# Interface Preferences of a Minibinder Against a DinB Family Protein

The target is a DinB family protein from Bacteroidota, or possibly one domain of it.

Target sequence: MTKQYFTALAAYNSWANDKAMAWLGQINDTQWDQSFTSSFGSIRQTAAHIASAEKIWIDFWTETPSPIYLSADFQGSKNELINIWKTASSGMLDFIKNCPEESYNDPVTFVYPRGGSGQLLYWQTFAHSMNHSTYHRGQLVNLLRQAGFIELSSIDLATYYLTTHQSQ

The binding site spans several helices and neighbouring loops, mixing hydrophobic patches with polar and acidic side chains. A 75-residue minibinder meets it mainly through its second and third helices.

Starting binder sequence: MLTKEQVAKLTPKEKKKRLGDLFYILKVALDWLAPYKAAGPAKVYQKIIKSIRPNIRAILKNMKWVTGKKYTAKI

Here is the predicted structure of the unmutated complex.
């Protein structure tokens, strides 16, 4: 896979995240904390998981010796979480966009929240981090609909290419 | 992050590559830190800053071990 491929997907990930964060800014506190039968129980917890995951990959890519996972039981305000997620989303785009292709097969060491470690290649971590965010953004959209938020639009990859100049 | 002993075992070619990698991740870590410093005193931001600063110090220390030169950054 080429640098062009991963750069395009990182730009998509950033665009889709911006849409999701704008939707989160429009819901009220009742919707934010509403309980669902889902992986993380609420919109807040789902958003916190996505933000935590995007943040932690920046920590692994920069070889942070004691990386800190954000808790799914995030204690900050919605605006604080959105700011963390926006910063992480921008950081992911910048890292992937500027990563030299000769580094793609270099190892990245990561640690699990409960202990233990593993190793992947840089390109595999790019694929994983963006795929993971896409997976959970799908869950987030579903929870937003169930909470009565109707101002949703498509965040499909094809929609991104058709509505931007990236296909040119 | 490599230990001092691991850096000492690097060949000259490996040191050159490692130094390039270290400059890149230093830039990323500094760019990662700056928005949280600017965002104000929220406890969650300070927790994140507390995690990033030791990483930047470790990067700078590794650069010193690779080159023999001291590197600094405002953090």
């Amino acid at each position: 896979m080429t640098k062009q491929y991963f750069t395009a997907l990182a730009a998509y990930n950033s665009w889709a995240n911006d849409k999701a964060m704008a939707w989160l800014g429009q819901i009220n506190d009742t919707q934010w904390d509403q309980s669902f039968t889902s992986s993380f129980g609420s919109i807040r917890q789902t958003a916190a998981h996505i933000a935590s995951a995007e943040k932690i990959w920046i920590d692994f890519w920069t070889e942070t010796p004691s990386p800190i996972y954000l808790s799914a039981d995030f204690q900050g305000s919605k605006n604080e979480l959105i700011n963390i997620w926006k910063t992480a989303s921008s950081g992911m785009l910048d890292f992937i966009k500027n990563c030299p292709e000769e580094s793609y097969n270099d190892p990245v060491t990561f640690v699990y929240p409960r202990g233990g470690s593993g190793q992947l290649l840089y390109w595999q971590t790019f694929a994983h981090s963006m795929n993971h965010s896409t997976y959970h953004r799908g869950q987030l959209v579903n929870l937003l609909r169930q909470a009565g938020f109707i101002e949703l639009s498509s965040i499909d990859l094809a929609t991104y290419y058709l509505t931007t100049h990236q296909s040119q | 992050m490599l230990t001092k002993e691991q850096v000492a075992k690097l060949t000259p070619k490996e040191k050159k590559k490692r130094l390039g990698d270290l400059f890149y991740i230093l830039k990323v870590a500094l760019d990662w830190l700056a928005p949280y410093k600017a965002a104000g005193p929220a406890k969650v931001y300070q927790k994140i800053i507390k995690s990033i600063r030791p990483n930047i110090r470790a990067i700078l220390k590794n650069m010193k071990w690779v080159t023999g030169k001291k590197y600094t950054a405002k953090i």

All structures and effects on binding are computational predictions, not measurements. Each design is made from and compared with the reference, the best design so far, which is initially the starting binder.

## 1. A29G/A42G/V44R

Binder Ala29, in helix 2, grazes target Thr62, and loop residue Ala42 rests against target Glu80. Binder Val44, in helix 3, contacts target Phe74, Glu80 and Ile84. Mutating all three brings a large predicted loss, and the binder can no longer be placed reliably. Glycine may loosen helix 2, and arginine may suit the partly hydrophobic patch poorly, but the effects cannot be separated.

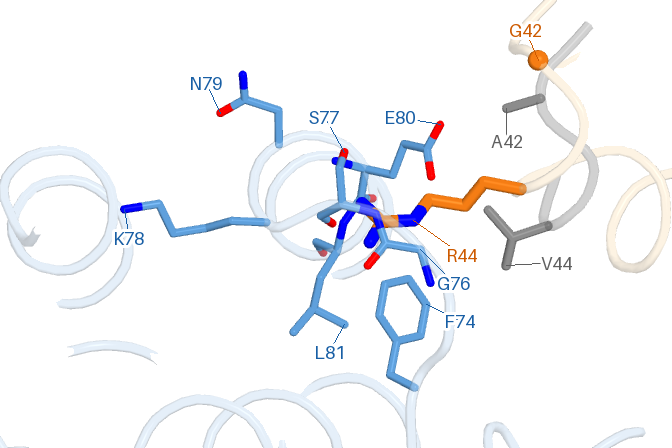
V44R and A42G overlaid on the reference pose near target Phe74 and Glu80, with old side chains gray, new ones orange and target residues blue. Here and below, any dashes link polar atoms that lie close in one sampled model; the text goes by what most predictions agree on, which may be fewer bonds.

## 2. N55Y

Binder Asn55, in helix 3, hydrogen-bonds to target Thr62, including its backbone, and to Thr64, while lying against Pro65. With tyrosine here, predicted affinity is much lower. No dependable binding mode emerges, probably because the long aromatic side chain cannot reproduce the amide's close hydrogen bonds.

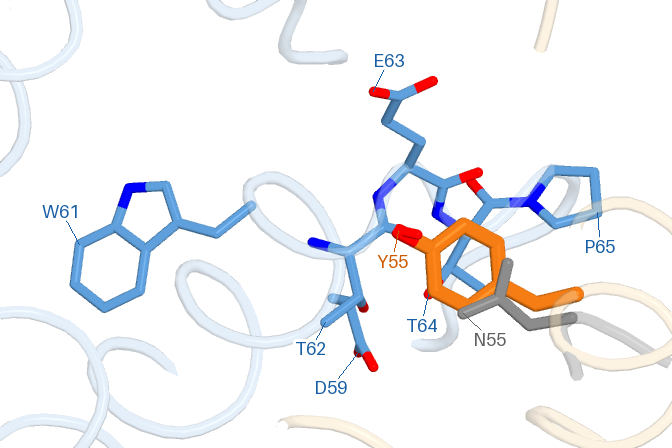
N55Y overlaid on the reference pose beside target Thr62, Thr64 and Pro65.

## 3. K17H

In binder helix 2, Lys17 forms a salt bridge with target Asp106. The histidine design comes out far behind in the prediction, and its placement is uncertain. Being shorter and mostly neutral, histidine is unlikely to maintain the charge pair.

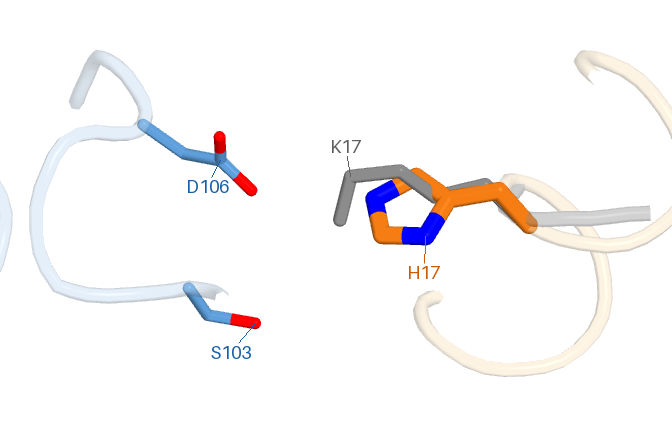
K17H overlaid on the reference pose near target Ser103 and Asp106.

## 4. S51H

Binder Ser51, in helix 3, sits against target Ile68. Histidine is expected to hurt binding greatly. The modelled complex is too uncertain to assign new contacts, though the ring may be too bulky to fit beside this target loop.

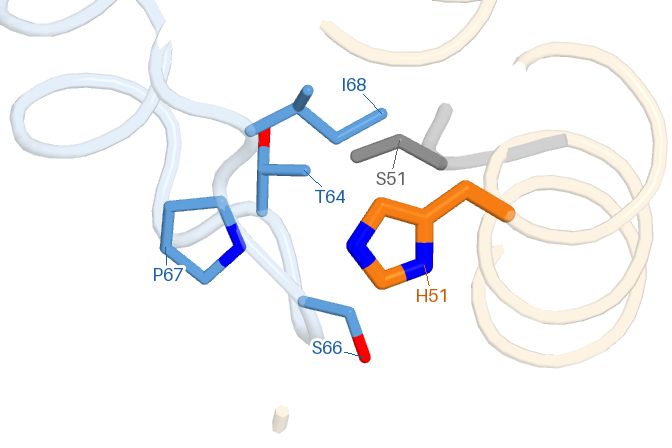
S51H with target Thr64, Ser66, Pro67 and Ile68.

## 5. I25V

Ile25, in binder helix 2, lies against target Thr62 and Glu63. Shortening it to valine is predicted to diminish binding sharply, leaving no well-defined complex. The missing carbon may be needed for a snug fit, and valine is also somewhat less favourable in a helix.

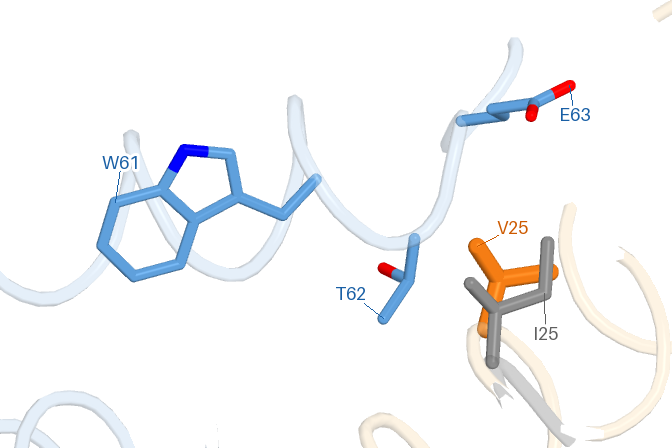
I25V overlaid on the reference pose beside target Trp61, Thr62 and Glu63.

## 6. Y45L

Binder Tyr45, in helix 3, covers target Glu80, Asn83 and Ile84 and hydrogen-bonds to that asparagine. Leucine produces a large predicted loss, with no reliable docking arrangement. Hydrophobicity alone seems insufficient where tyrosine supplies both a broad ring and a hydroxyl group.

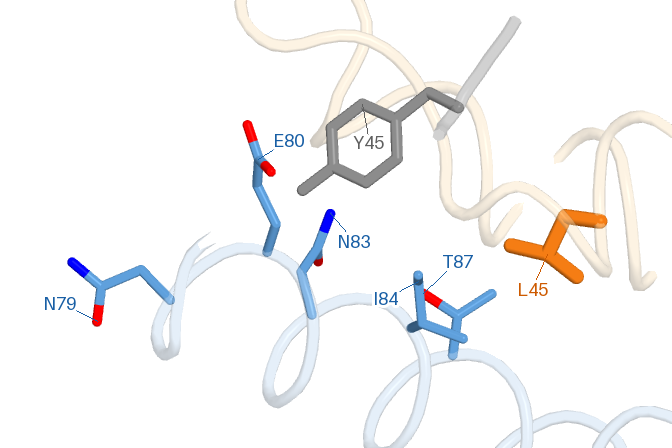
Y45L overlaid on the reference pose against target Glu80, Asn83 and Ile84.

## 7. A42K/Y45N/N55L

This design alters binder Ala42 and Tyr45, both touching target Glu80, and binder Asn55, the hydrogen-bonding partner of target Thr62 and Thr64. It falls far behind in the prediction, and its contacts cannot be trusted. Leucine has no side-chain hydrogen bonds to offer and asparagine lacks tyrosine's ring, but no single mutation can be blamed.

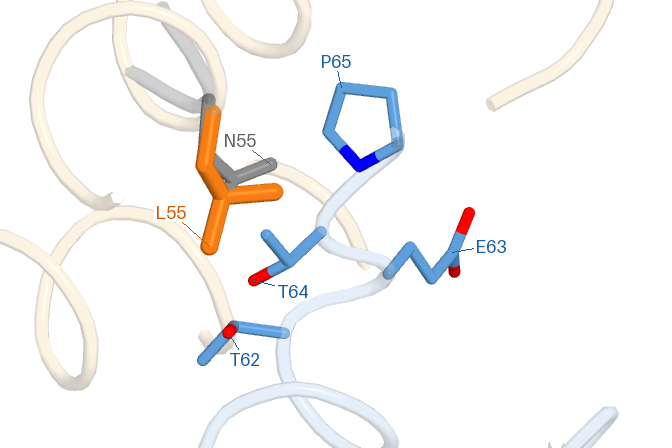
N55L overlaid on the reference pose beside target Thr62, Thr64 and Pro65.

## 8. K17Y

Binder Lys17, the partner of target Asp106, now becomes tyrosine. Predicted affinity is far lower, and the binder's position is unresolved. Together with K17H, this suggests that a polar ring cannot substitute for a flexible, positively charged side chain here.

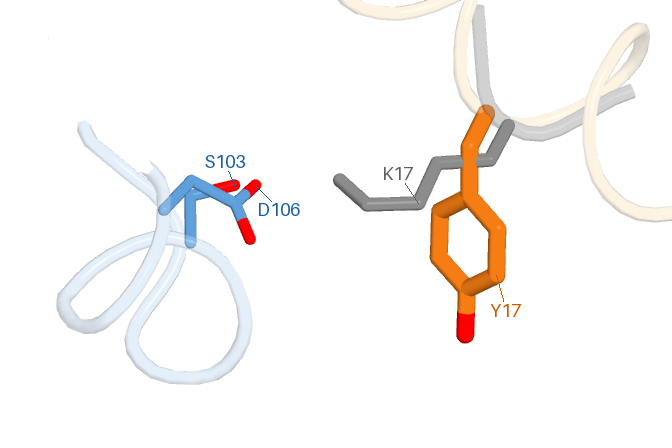
K17Y overlaid on the reference pose near target Ser103 and Asp106.

## 9. R18K/Y24I/Y45E

In helix 2, binder Arg18 forms a salt bridge with target Glu63, while binder Tyr24 contacts target Phe95 and Asn98 and hydrogen-bonds to the former's backbone. Binder Tyr45 lies over target Glu80, Asn83 and Ile84. The combined mutations are expected to hurt.

The binder shifts, and its Lys17 loses the bridge to target Asp106. Its Lys18 only brushes target Thr62, its Ile24 meets target Phe95 without the hydrogen bond, and its Glu45 touches target Phe74 close to the like-charged Glu80. Repulsion and lost polar contacts may both contribute.

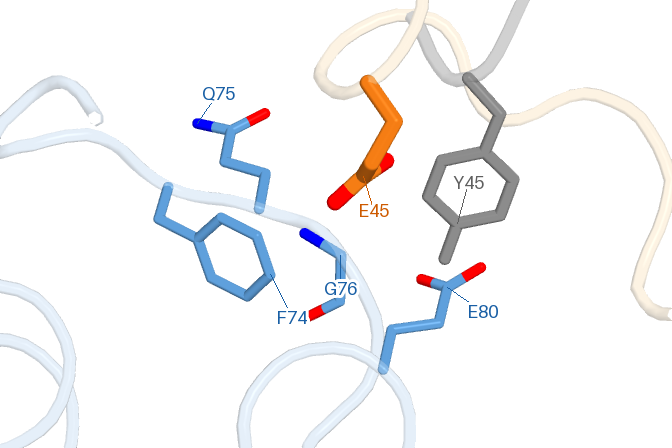
Y45E near target Phe74 and Glu80, with the reference binder overlaid on the new pose.

## 10. A42K

Binder Ala42, in the loop against target Glu80, is mutated alone to lysine. The result is a large predicted loss, without a trustworthy model of the complex. Although the charges are complementary, the loop may not accommodate so long a side chain.

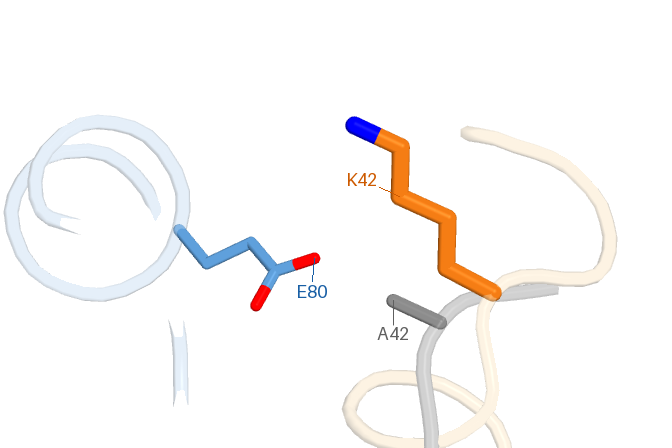
A42K overlaid on the reference pose next to target Glu80.

## 11. D21K

Binder Asp21, in helix 2, lies near target Asp106, which is also negatively charged. Lysine is predicted to boost binding greatly. It forms a salt bridge with target Glu63 and a hydrogen bond with target Tyr122, so the charge reversal probably replaces repulsion with attraction. Binder Ser51 loses contact with target Ile68, suggesting that this contact is dispensable. The design becomes the reference.

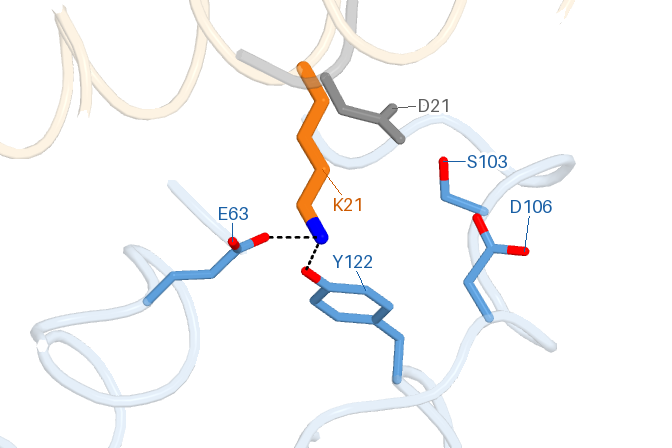
D21K among target Glu63, Asp106 and Tyr122.

## 12. L2G/G20R/K47E

Binder Leu2, in the opening loop, and Gly20, in helix 2, have no persistent target contacts; binder Lys47, in helix 3, skims target Ile68. The triple mutant comes out ahead in the prediction, and all three mutations are carried forward.

Binder Arg20 forms a salt bridge with target Glu102, while binder Gly2 and Glu47 remain unengaged. The binder's Lys21 now also rests against target Tyr122, and its Tyr24 touches target Cys99 and hydrogen-bonds to that backbone, although its Ala42 eases away from target Glu80. The new bridge is a plausible cause, but no design isolates it.

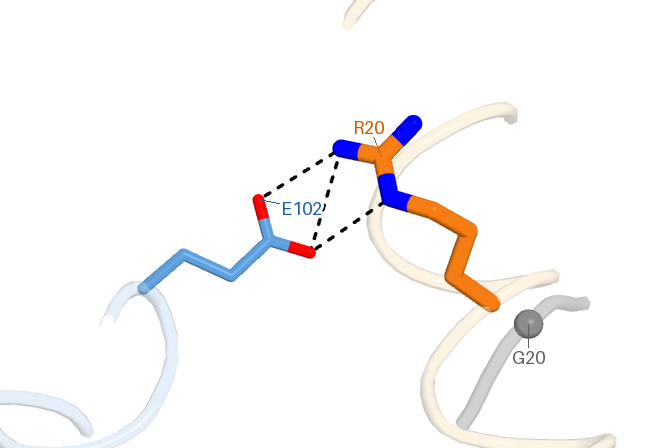
G20R with target Glu102.

## 13. A42L

Binder Ala42, now only lightly touching target Glu80, becomes leucine. Predicted affinity drops steeply. Leucine lies against target Glu80, and binder Ser51 regains target Ile68, so the contacts do not explain the loss. Taken with A42K, the result suggests that this loop position tolerates bulk poorly.

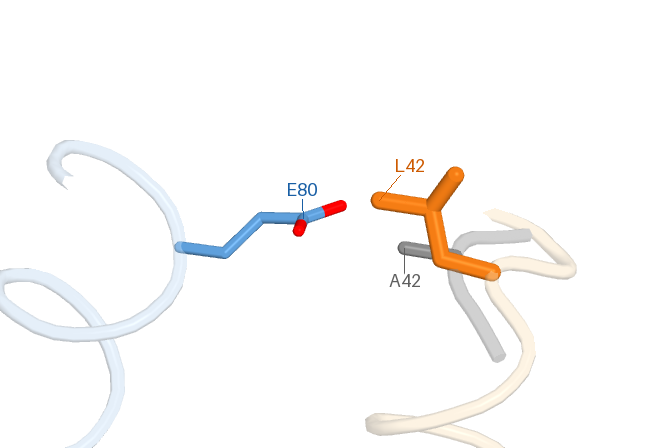
A42L next to target Glu80.

## 14. P54E

Pro54, in binder helix 3, makes no lasting contact with the target. Glutamate gives a predicted gain, and this design becomes the reference. The new side chain only grazes target Pro65 and Ser66, while binder Val44 loses contact with target Phe74 and Glu80. These changes hardly account for the gain; removing a proline may instead steady the helix beside binder Asn55.

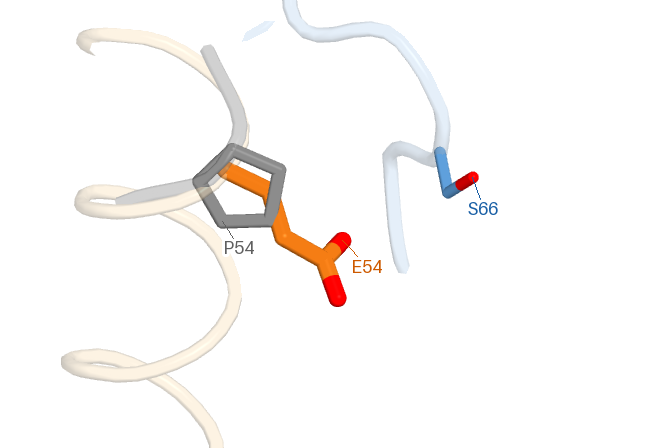
P54E near target Ser66.

## 15. R18G

Binder Arg18, salt-bridged to target Glu63, is replaced by glycine. The design comes out behind in the prediction and is not retained. Glycine makes no stable target contact, and binder Ile25 also parts from target Glu63, although binder Met1 gains a backbone hydrogen bond to that glutamate. The missing bridge and a more flexible helix are both likely contributors.

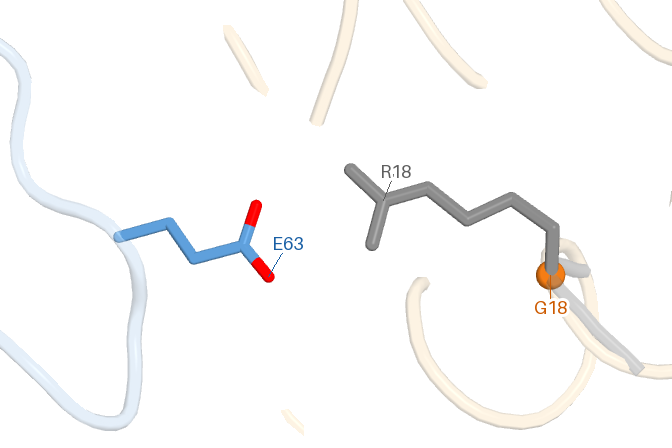
R18G beside target Glu63.

## The final design and what the target favours

Design 14 is the best overall. It carries L2G/G20R/D21K/K47E/P54E, has a confidently modelled interface, and comes out far ahead of the starting binder in the prediction.

Final binder sequence: MGTKEQVAKLTPKEKKKRLRKLFYILKVALDWLAPYKAAGPAKVYQEIIKSIRENIRAILKNMKWVTGKKYTAKI

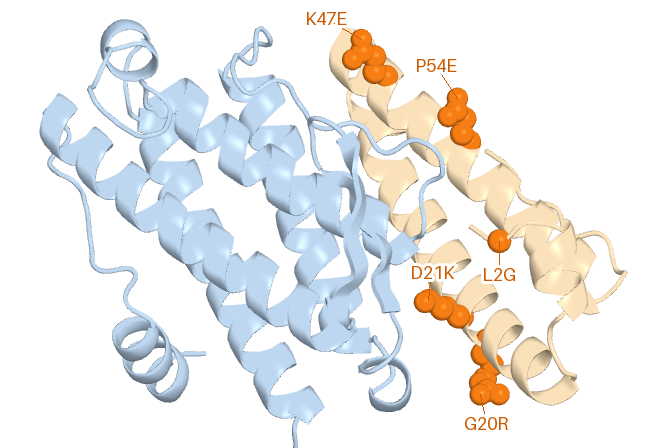
The whole final complex, with the target pale blue, the binder pale orange and side chains that differ from the start as orange spheres.

The predictions favour long, positively charged side chains along binder helix 2: Lys17 facing target Asp106, Arg18 and Lys21 facing target Glu63, and, less certainly, Arg20 facing target Glu102. They also favour isoleucine over valine at binder position 25, a hydrogen-bonding aromatic at 45, and a compact amide at 55. In the model, binder Tyr24, Val28, Trp32, Val44 and Ile48 supply further packing, although none is tested alone.

Small residues are preferred at binder positions 42 and 51, and glutamate over proline at 54. The predictions argue against enlarging those small residues, placing an acid at 21, removing the positive charge at 17 or 18, or giving up the side-chain hydrogen bonds at 45 and 55.